The starting design is a 119-residue nanobody modelled against ribosomal RNA small subunit methyltransferase A.

Target sequence: MAKIRRSQVFLKDKNILRKIVDFAEVKEDDWILEIGAGKGYLTEYLMKSGAKVIAIEVDDQLVEYLKKEYALLLNHRLFLYKDDFLKIDLKNILDNHELKKIKVVSNIPYHITSPIIKKLIRNKGLFPEIYLTIQKEVAERITAGPGNKKYGALTLFVNLHYDPEILFIIKKGSFSPVPEVDSAFIKLVRKKQVILEKPERFERFVKKLFSRRRKKLKTILKEMVNDRTILEKIPEEDLSKRPEDFTLEELIKIYRVIKE

Starting nanobody: EVQLVESGGGVVQPGRSLRLSCAASGFTLGFGYVSWVRQAPGKGLEWIGDIFDDGVTNYNPSLKSLVTISRDDSTNTLYLQMNSLRAEDTAIYYCAKKIHIDGDPHVLWGKGTLVTVSS

Every verdict on binding comes from a predicted score for the interface, and the structures too are computed, not measured. Numbering is sequential along each chain and follows no antibody scheme.

The nanobody sits on a mostly helical surface. Its Tyr33, Ser35, Ala96, Val107 and Trp109 surround target Leu72. CDR2 lies against target Glu44 and Lys48, CDR3 meets target Lys68 and Glu69, and framework Trp47 rests on target His76 and Arg77. Each design is compared with the parent sequence, meaning the best so far, and all substitutions are in the binder.

## Design 1: position 32

Changing Gly32 to Phe in CDR1 makes predicted affinity fall sharply. The glycine has no persistent target contact, and the variant cannot be placed reliably, so contacts do not explain the loss. The loop may need glycine's flexibility or lack room for a ring.

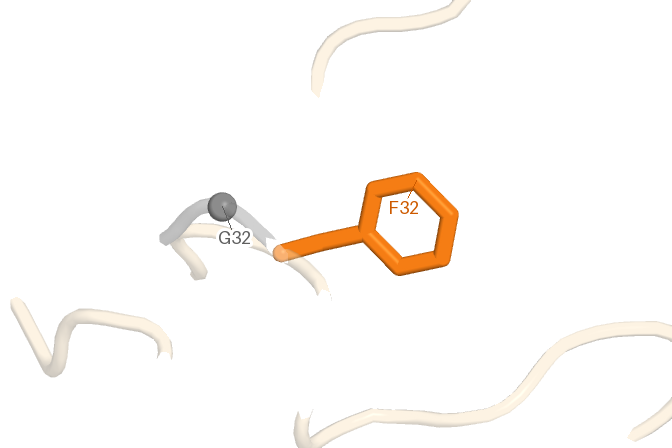
Gly32 to Phe overlaid on the parent pose, with the old side chain gray and the new one orange; target residues, blue in close-ups, are too distant to appear here. Only one of the repeated predictions is pictured each time, with dashes for its possible hydrogen bonds; the description keeps to bonds found in a majority of the models.

## Design 2: positions 58 and 100

With Asn58 to Asp in CDR2 and His100 to Tyr in CDR3, computed binding goes down. In the parent sequence, Asn58 lies against target Arg77 and His100 hydrogen-bonds to target Glu69. The new pose is uncertain. Tyrosine may not reproduce the histidine's bond, but either substitution could be responsible.

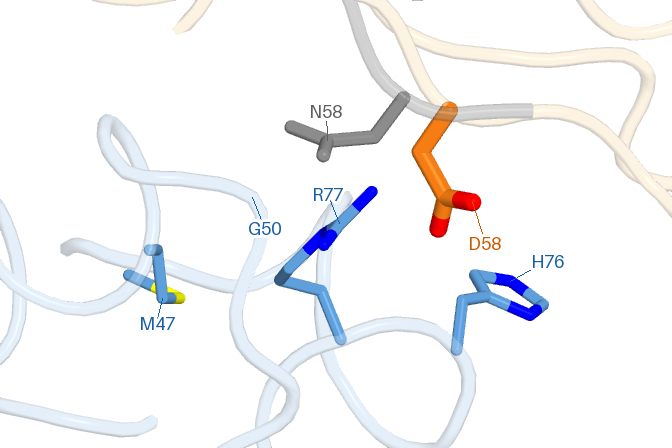
Asn58 to Asp beside target Met47, Gly50, His76 and Arg77.

## Design 3: position 33

Tyr33 to Gly in CDR1 is predicted to be strongly deleterious. The tyrosine hydrogen-bonds to the backbone of target Glu69, Ala71 and Leu72 while nestling against Tyr70, Leu72 and Leu73. Glycine yields no dependable pose, plausibly because it offers neither a ring to cover these residues nor a hydroxyl to reach their backbone.

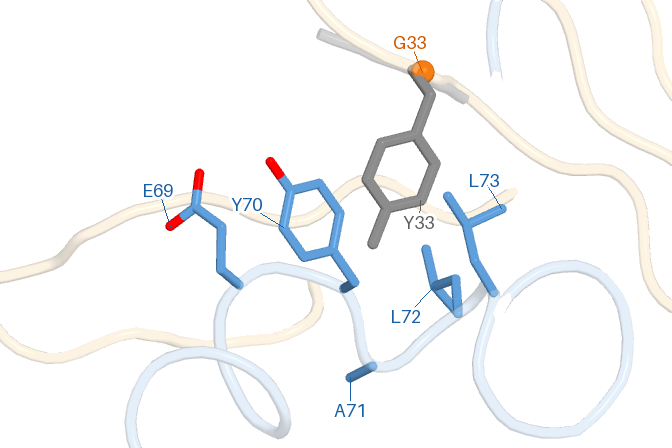
Tyr33 to Gly overlaid on the parent pose, with target Glu69 through Leu73.

## Design 4: positions 96 and 107

The CDR3 pair Ala96 to Arg and Val107 to Phe is far inferior by the score. Both original side chains are compact, nonpolar and in contact with target Leu72. The variant's placement is unresolved. Added bulk or charge probably spoils the pocket around that leucine, though the two effects cannot be separated.

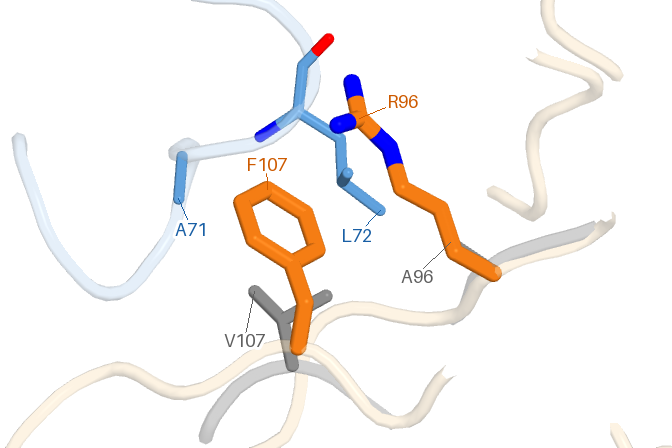
Ala96 to Arg and Val107 to Phe overlaid on the parent pose, near target Ala71 and Leu72.

## Design 5: positions 52 and 105

Phe52 to Tyr in CDR2, combined with Pro105 to Met in CDR3, lowers predicted affinity. Phe52 leans on target Glu44 and Lys48, and Pro105 on target Lys68 and Glu69. With no trustworthy pose for the variant, the cost could lie in the added hydroxyl, the loss of proline's rigidity, or both.

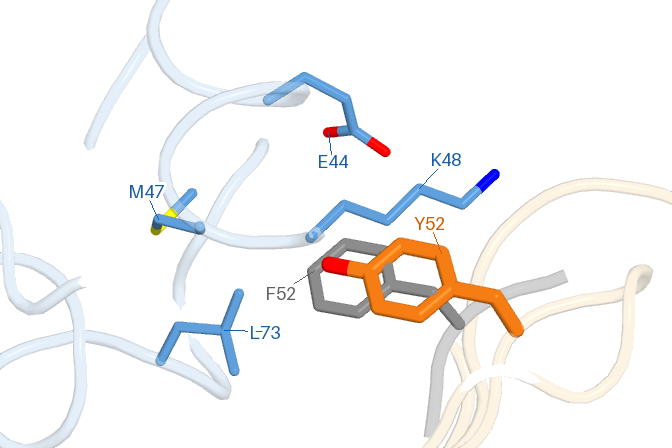
Phe52 to Tyr among target Glu44, Met47, Lys48 and Leu73.

## Design 6: position 33

Tyr33 to Ala sends computed binding steeply down. As with glycine, no reliable pose emerges. A methyl group apparently cannot replace tyrosine's packing and hydrogen bonds along target Glu69 to Leu73, which suggests that the glycine result reflects the missing side chain more than a loosened loop.

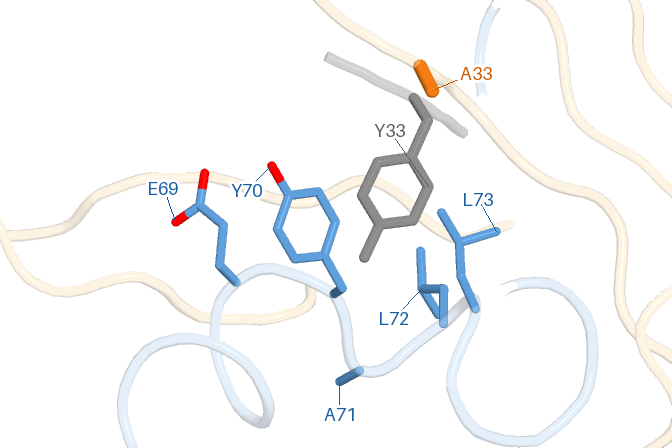
Tyr33 to Ala facing target Glu69 through Leu73.

## Design 7: position 105

Pro105 to Asn is predicted to be neutral. Asparagine keeps the contact with target Lys68 but gives up Glu69. Binder His100 also loses its hydrogen bond to that glutamate, while binder Asn58 gains one to the backbone of target Met47, perhaps in compensation. Proline thus seems dispensable, but the starting design remains the parent sequence.

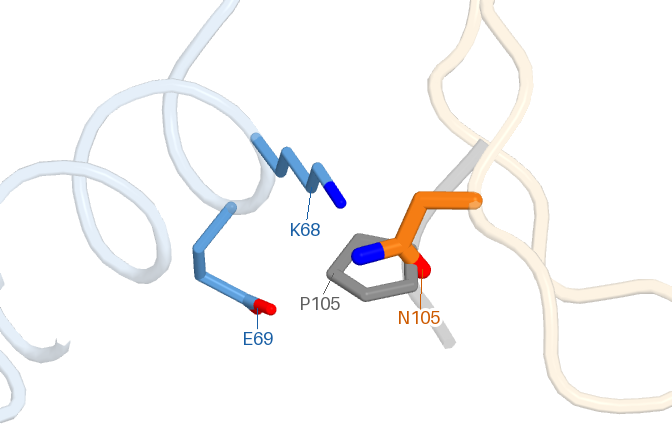
Pro105 to Asn next to target Lys68 and Glu69.

## Design 8: positions 31 and 52

When Phe31 to Leu in CDR1 accompanies Phe52 to Leu, predicted affinity falls a long way. Phe31 only grazes target Lys14, whereas Phe52 rests against target Glu44 and Lys48. That makes position 52 the likelier cause, but the pairing and an uncertain pose leave the question open.

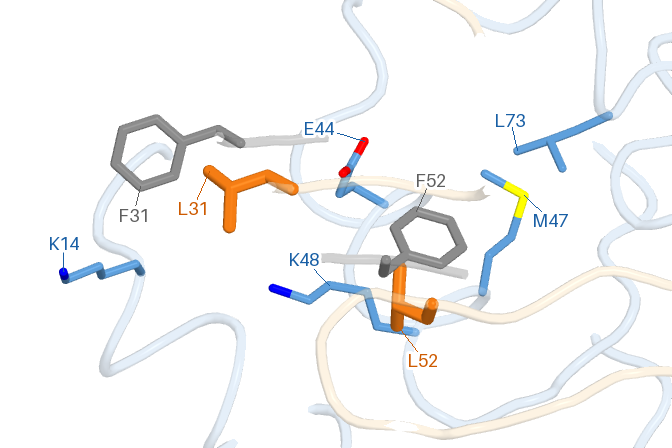
Phe31 to Leu and Phe52 to Leu, with target Lys14, Glu44, Met47, Lys48 and Leu73.

## Design 9: position 56

Val56 to Gln in CDR2 is superior by the score and enters the parent sequence. Both side chains touch target Lys48, so the contacts offer no clear explanation. A longer, polar residue may simply suit the surroundings of a charged lysine better than valine does.

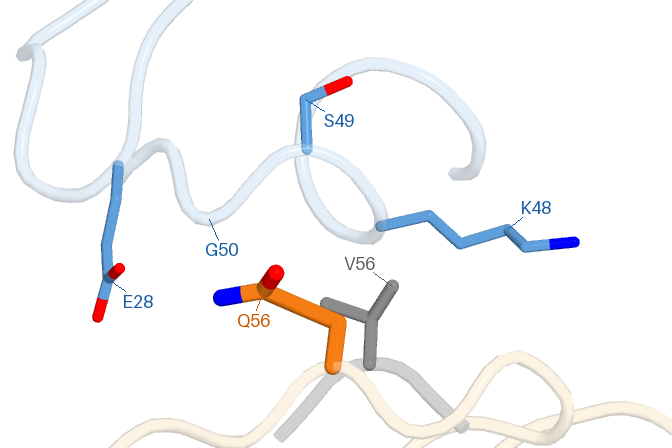
Val56 to Gln near target Glu28, Lys48, Ser49 and Gly50.

## Design 10: position 54

With Asp54 to Asn in CDR2, computed binding goes up substantially. The aspartate only brushes target Lys48, but asparagine settles against it and hydrogen-bonds to its backbone. A likely reason is that an amide can donate a hydrogen bond to a carbonyl, which a charged carboxylate cannot. Binder Phe31 also gains contact with target Glu44 and Tyr45, and binder Phe52 with target Leu73. Asn54 is carried forward alongside Gln56.

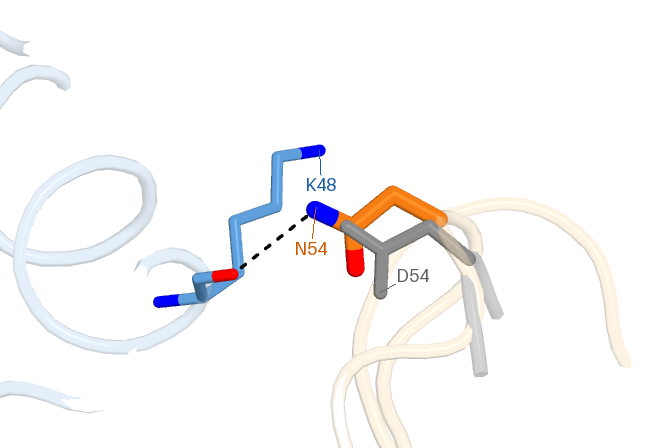
Asp54 to Asn beside target Lys48.

## Design 11: positions 52 and 105

Together, Phe52 to Ser and Pro105 to Arg are predicted to be severely deleterious. In the current parent sequence, Phe52 spans target Glu44, Met47, Lys48 and Leu73, while Pro105 meets target Tyr65, Lys68 and Glu69. The variant has no convincing placement. Serine may leave a gap, and arginine may be repelled by target Lys68, but neither is tested alone.

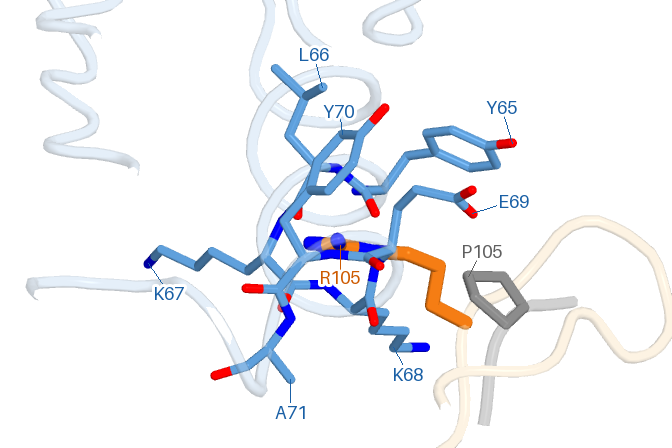
Pro105 to Arg overlaid on the parent pose, along target Tyr65 through Ala71.

## Design 12: position 52

On its own, Phe52 to Leu is inferior by the score. Leucine keeps target Lys48 and picks up Arg77, but lets go of Glu44, Met47 and Leu73. Binder Phe31 loses its packing against target Glu44 and Tyr45, as does binder Asn54 against Lys48. New contacts from binder Asp50 and Gln56 to target Arg77, including hydrogen bonds from the glutamine, evidently do not compensate. The patch seems to suit a broad ring better than a smaller, branched side chain.

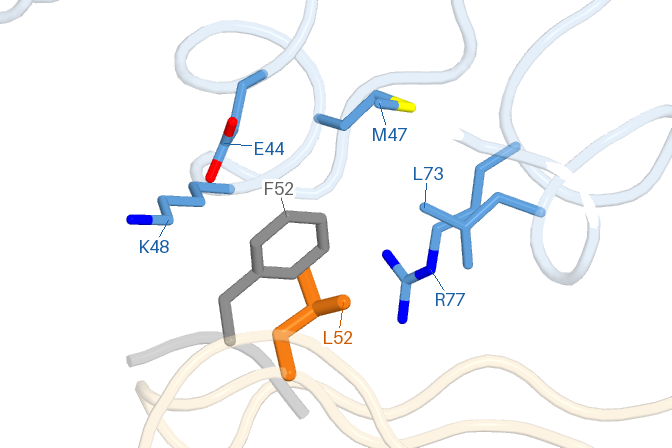
Phe52 to Leu among target Glu44, Met47, Lys48, Leu73 and Arg77.

## Design 13: positions 52 and 98

Phe52 to Trp, paired with Lys98 to Val in CDR3, is predicted to be beneficial, and both join the parent sequence. Tryptophan covers the same target residues as phenylalanine, perhaps more fully. Valine still touches target Glu69 but cannot keep lysine's salt bridge to it. Meanwhile, binder Asp104 forms a salt bridge with target Lys68, and binder Phe31 leaves target Glu44 and Tyr45. Neither substitution can be credited separately.

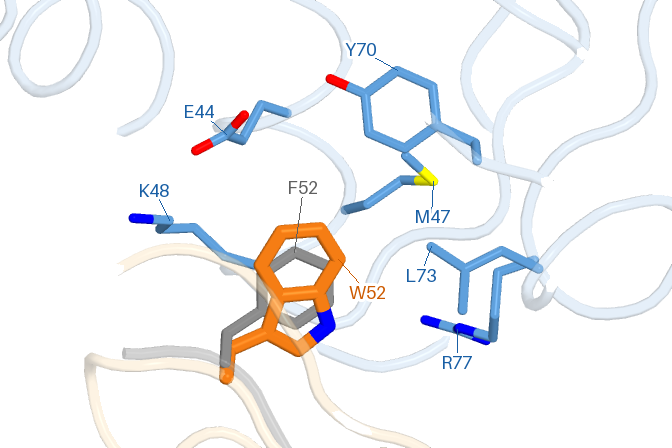
Phe52 to Trp with target Glu44, Met47, Lys48, Tyr70, Leu73 and Arg77.

## Design 14: positions 31 and 50

Phe31 to Thr, with Asp50 to Ser in CDR2, leaves computed binding about level, and the parent sequence stands. Position 31 loses a glancing contact with target Lys14, and serine only skims target Leu73, which the aspartate packed against. Binder Tyr33 regains hydrogen bonds to the backbone of target Ala71 and Leu72, and binder Trp52 reaches target Tyr70. These gains may be offset as binder Gln56 leaves target Ser49 and binder Asn58 loses a hydrogen bond to target Arg77.

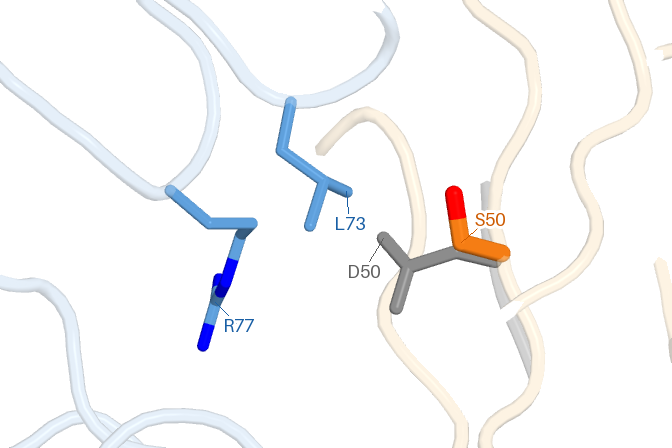
Asp50 to Ser near target Leu73 and Arg77.

## Final sequence and interface

Design 13 is the best overall, with predicted affinity far above the start. It carries Phe52 to Trp, Asp54 to Asn, Val56 to Gln and Lys98 to Val.

Final nanobody: EVQLVESGGGVVQPGRSLRLSCAASGFTLGFGYVSWVRQAPGKGLEWIGDIWDNGQTNYNPSLKSLVTISRDDSTNTLYLQMNSLRAEDTAIYYCAKVIHIDGDPHVLWGKGTLVTVSS

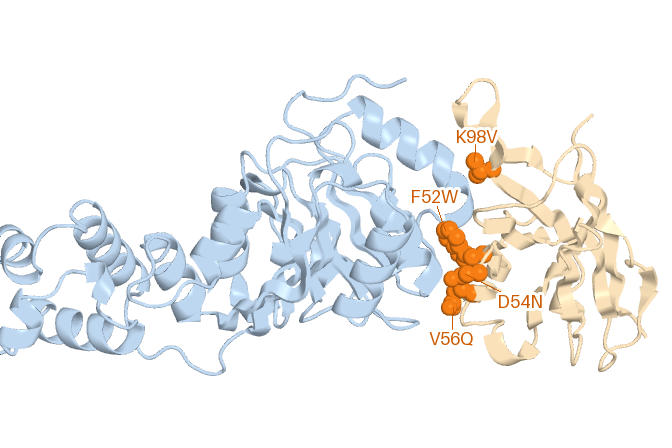
The final complex, with the target pale blue, the binder pale orange and side chains that differ from the start as orange spheres.

The predictions favor two aromatic anchors on the binder: Tyr33 along target Glu69 to Leu73, and Trp or Phe at 52 across target Glu44, Met47, Lys48 and Leu73. Near target Lys48 they favor neutral amides at binder positions 54 and 56, above all an Asn54 that can hydrogen-bond to the backbone. They also support keeping binder Ala96 and Val107 compact and nonpolar around target Leu72, although these were only changed together.

Binder positions 31, 50, 98 and 105 tolerate some change in the models. The substitutions to avoid are those that shrink either aromatic anchor, put a bulky ring at Gly32, or crowd the pocket that receives target Leu72.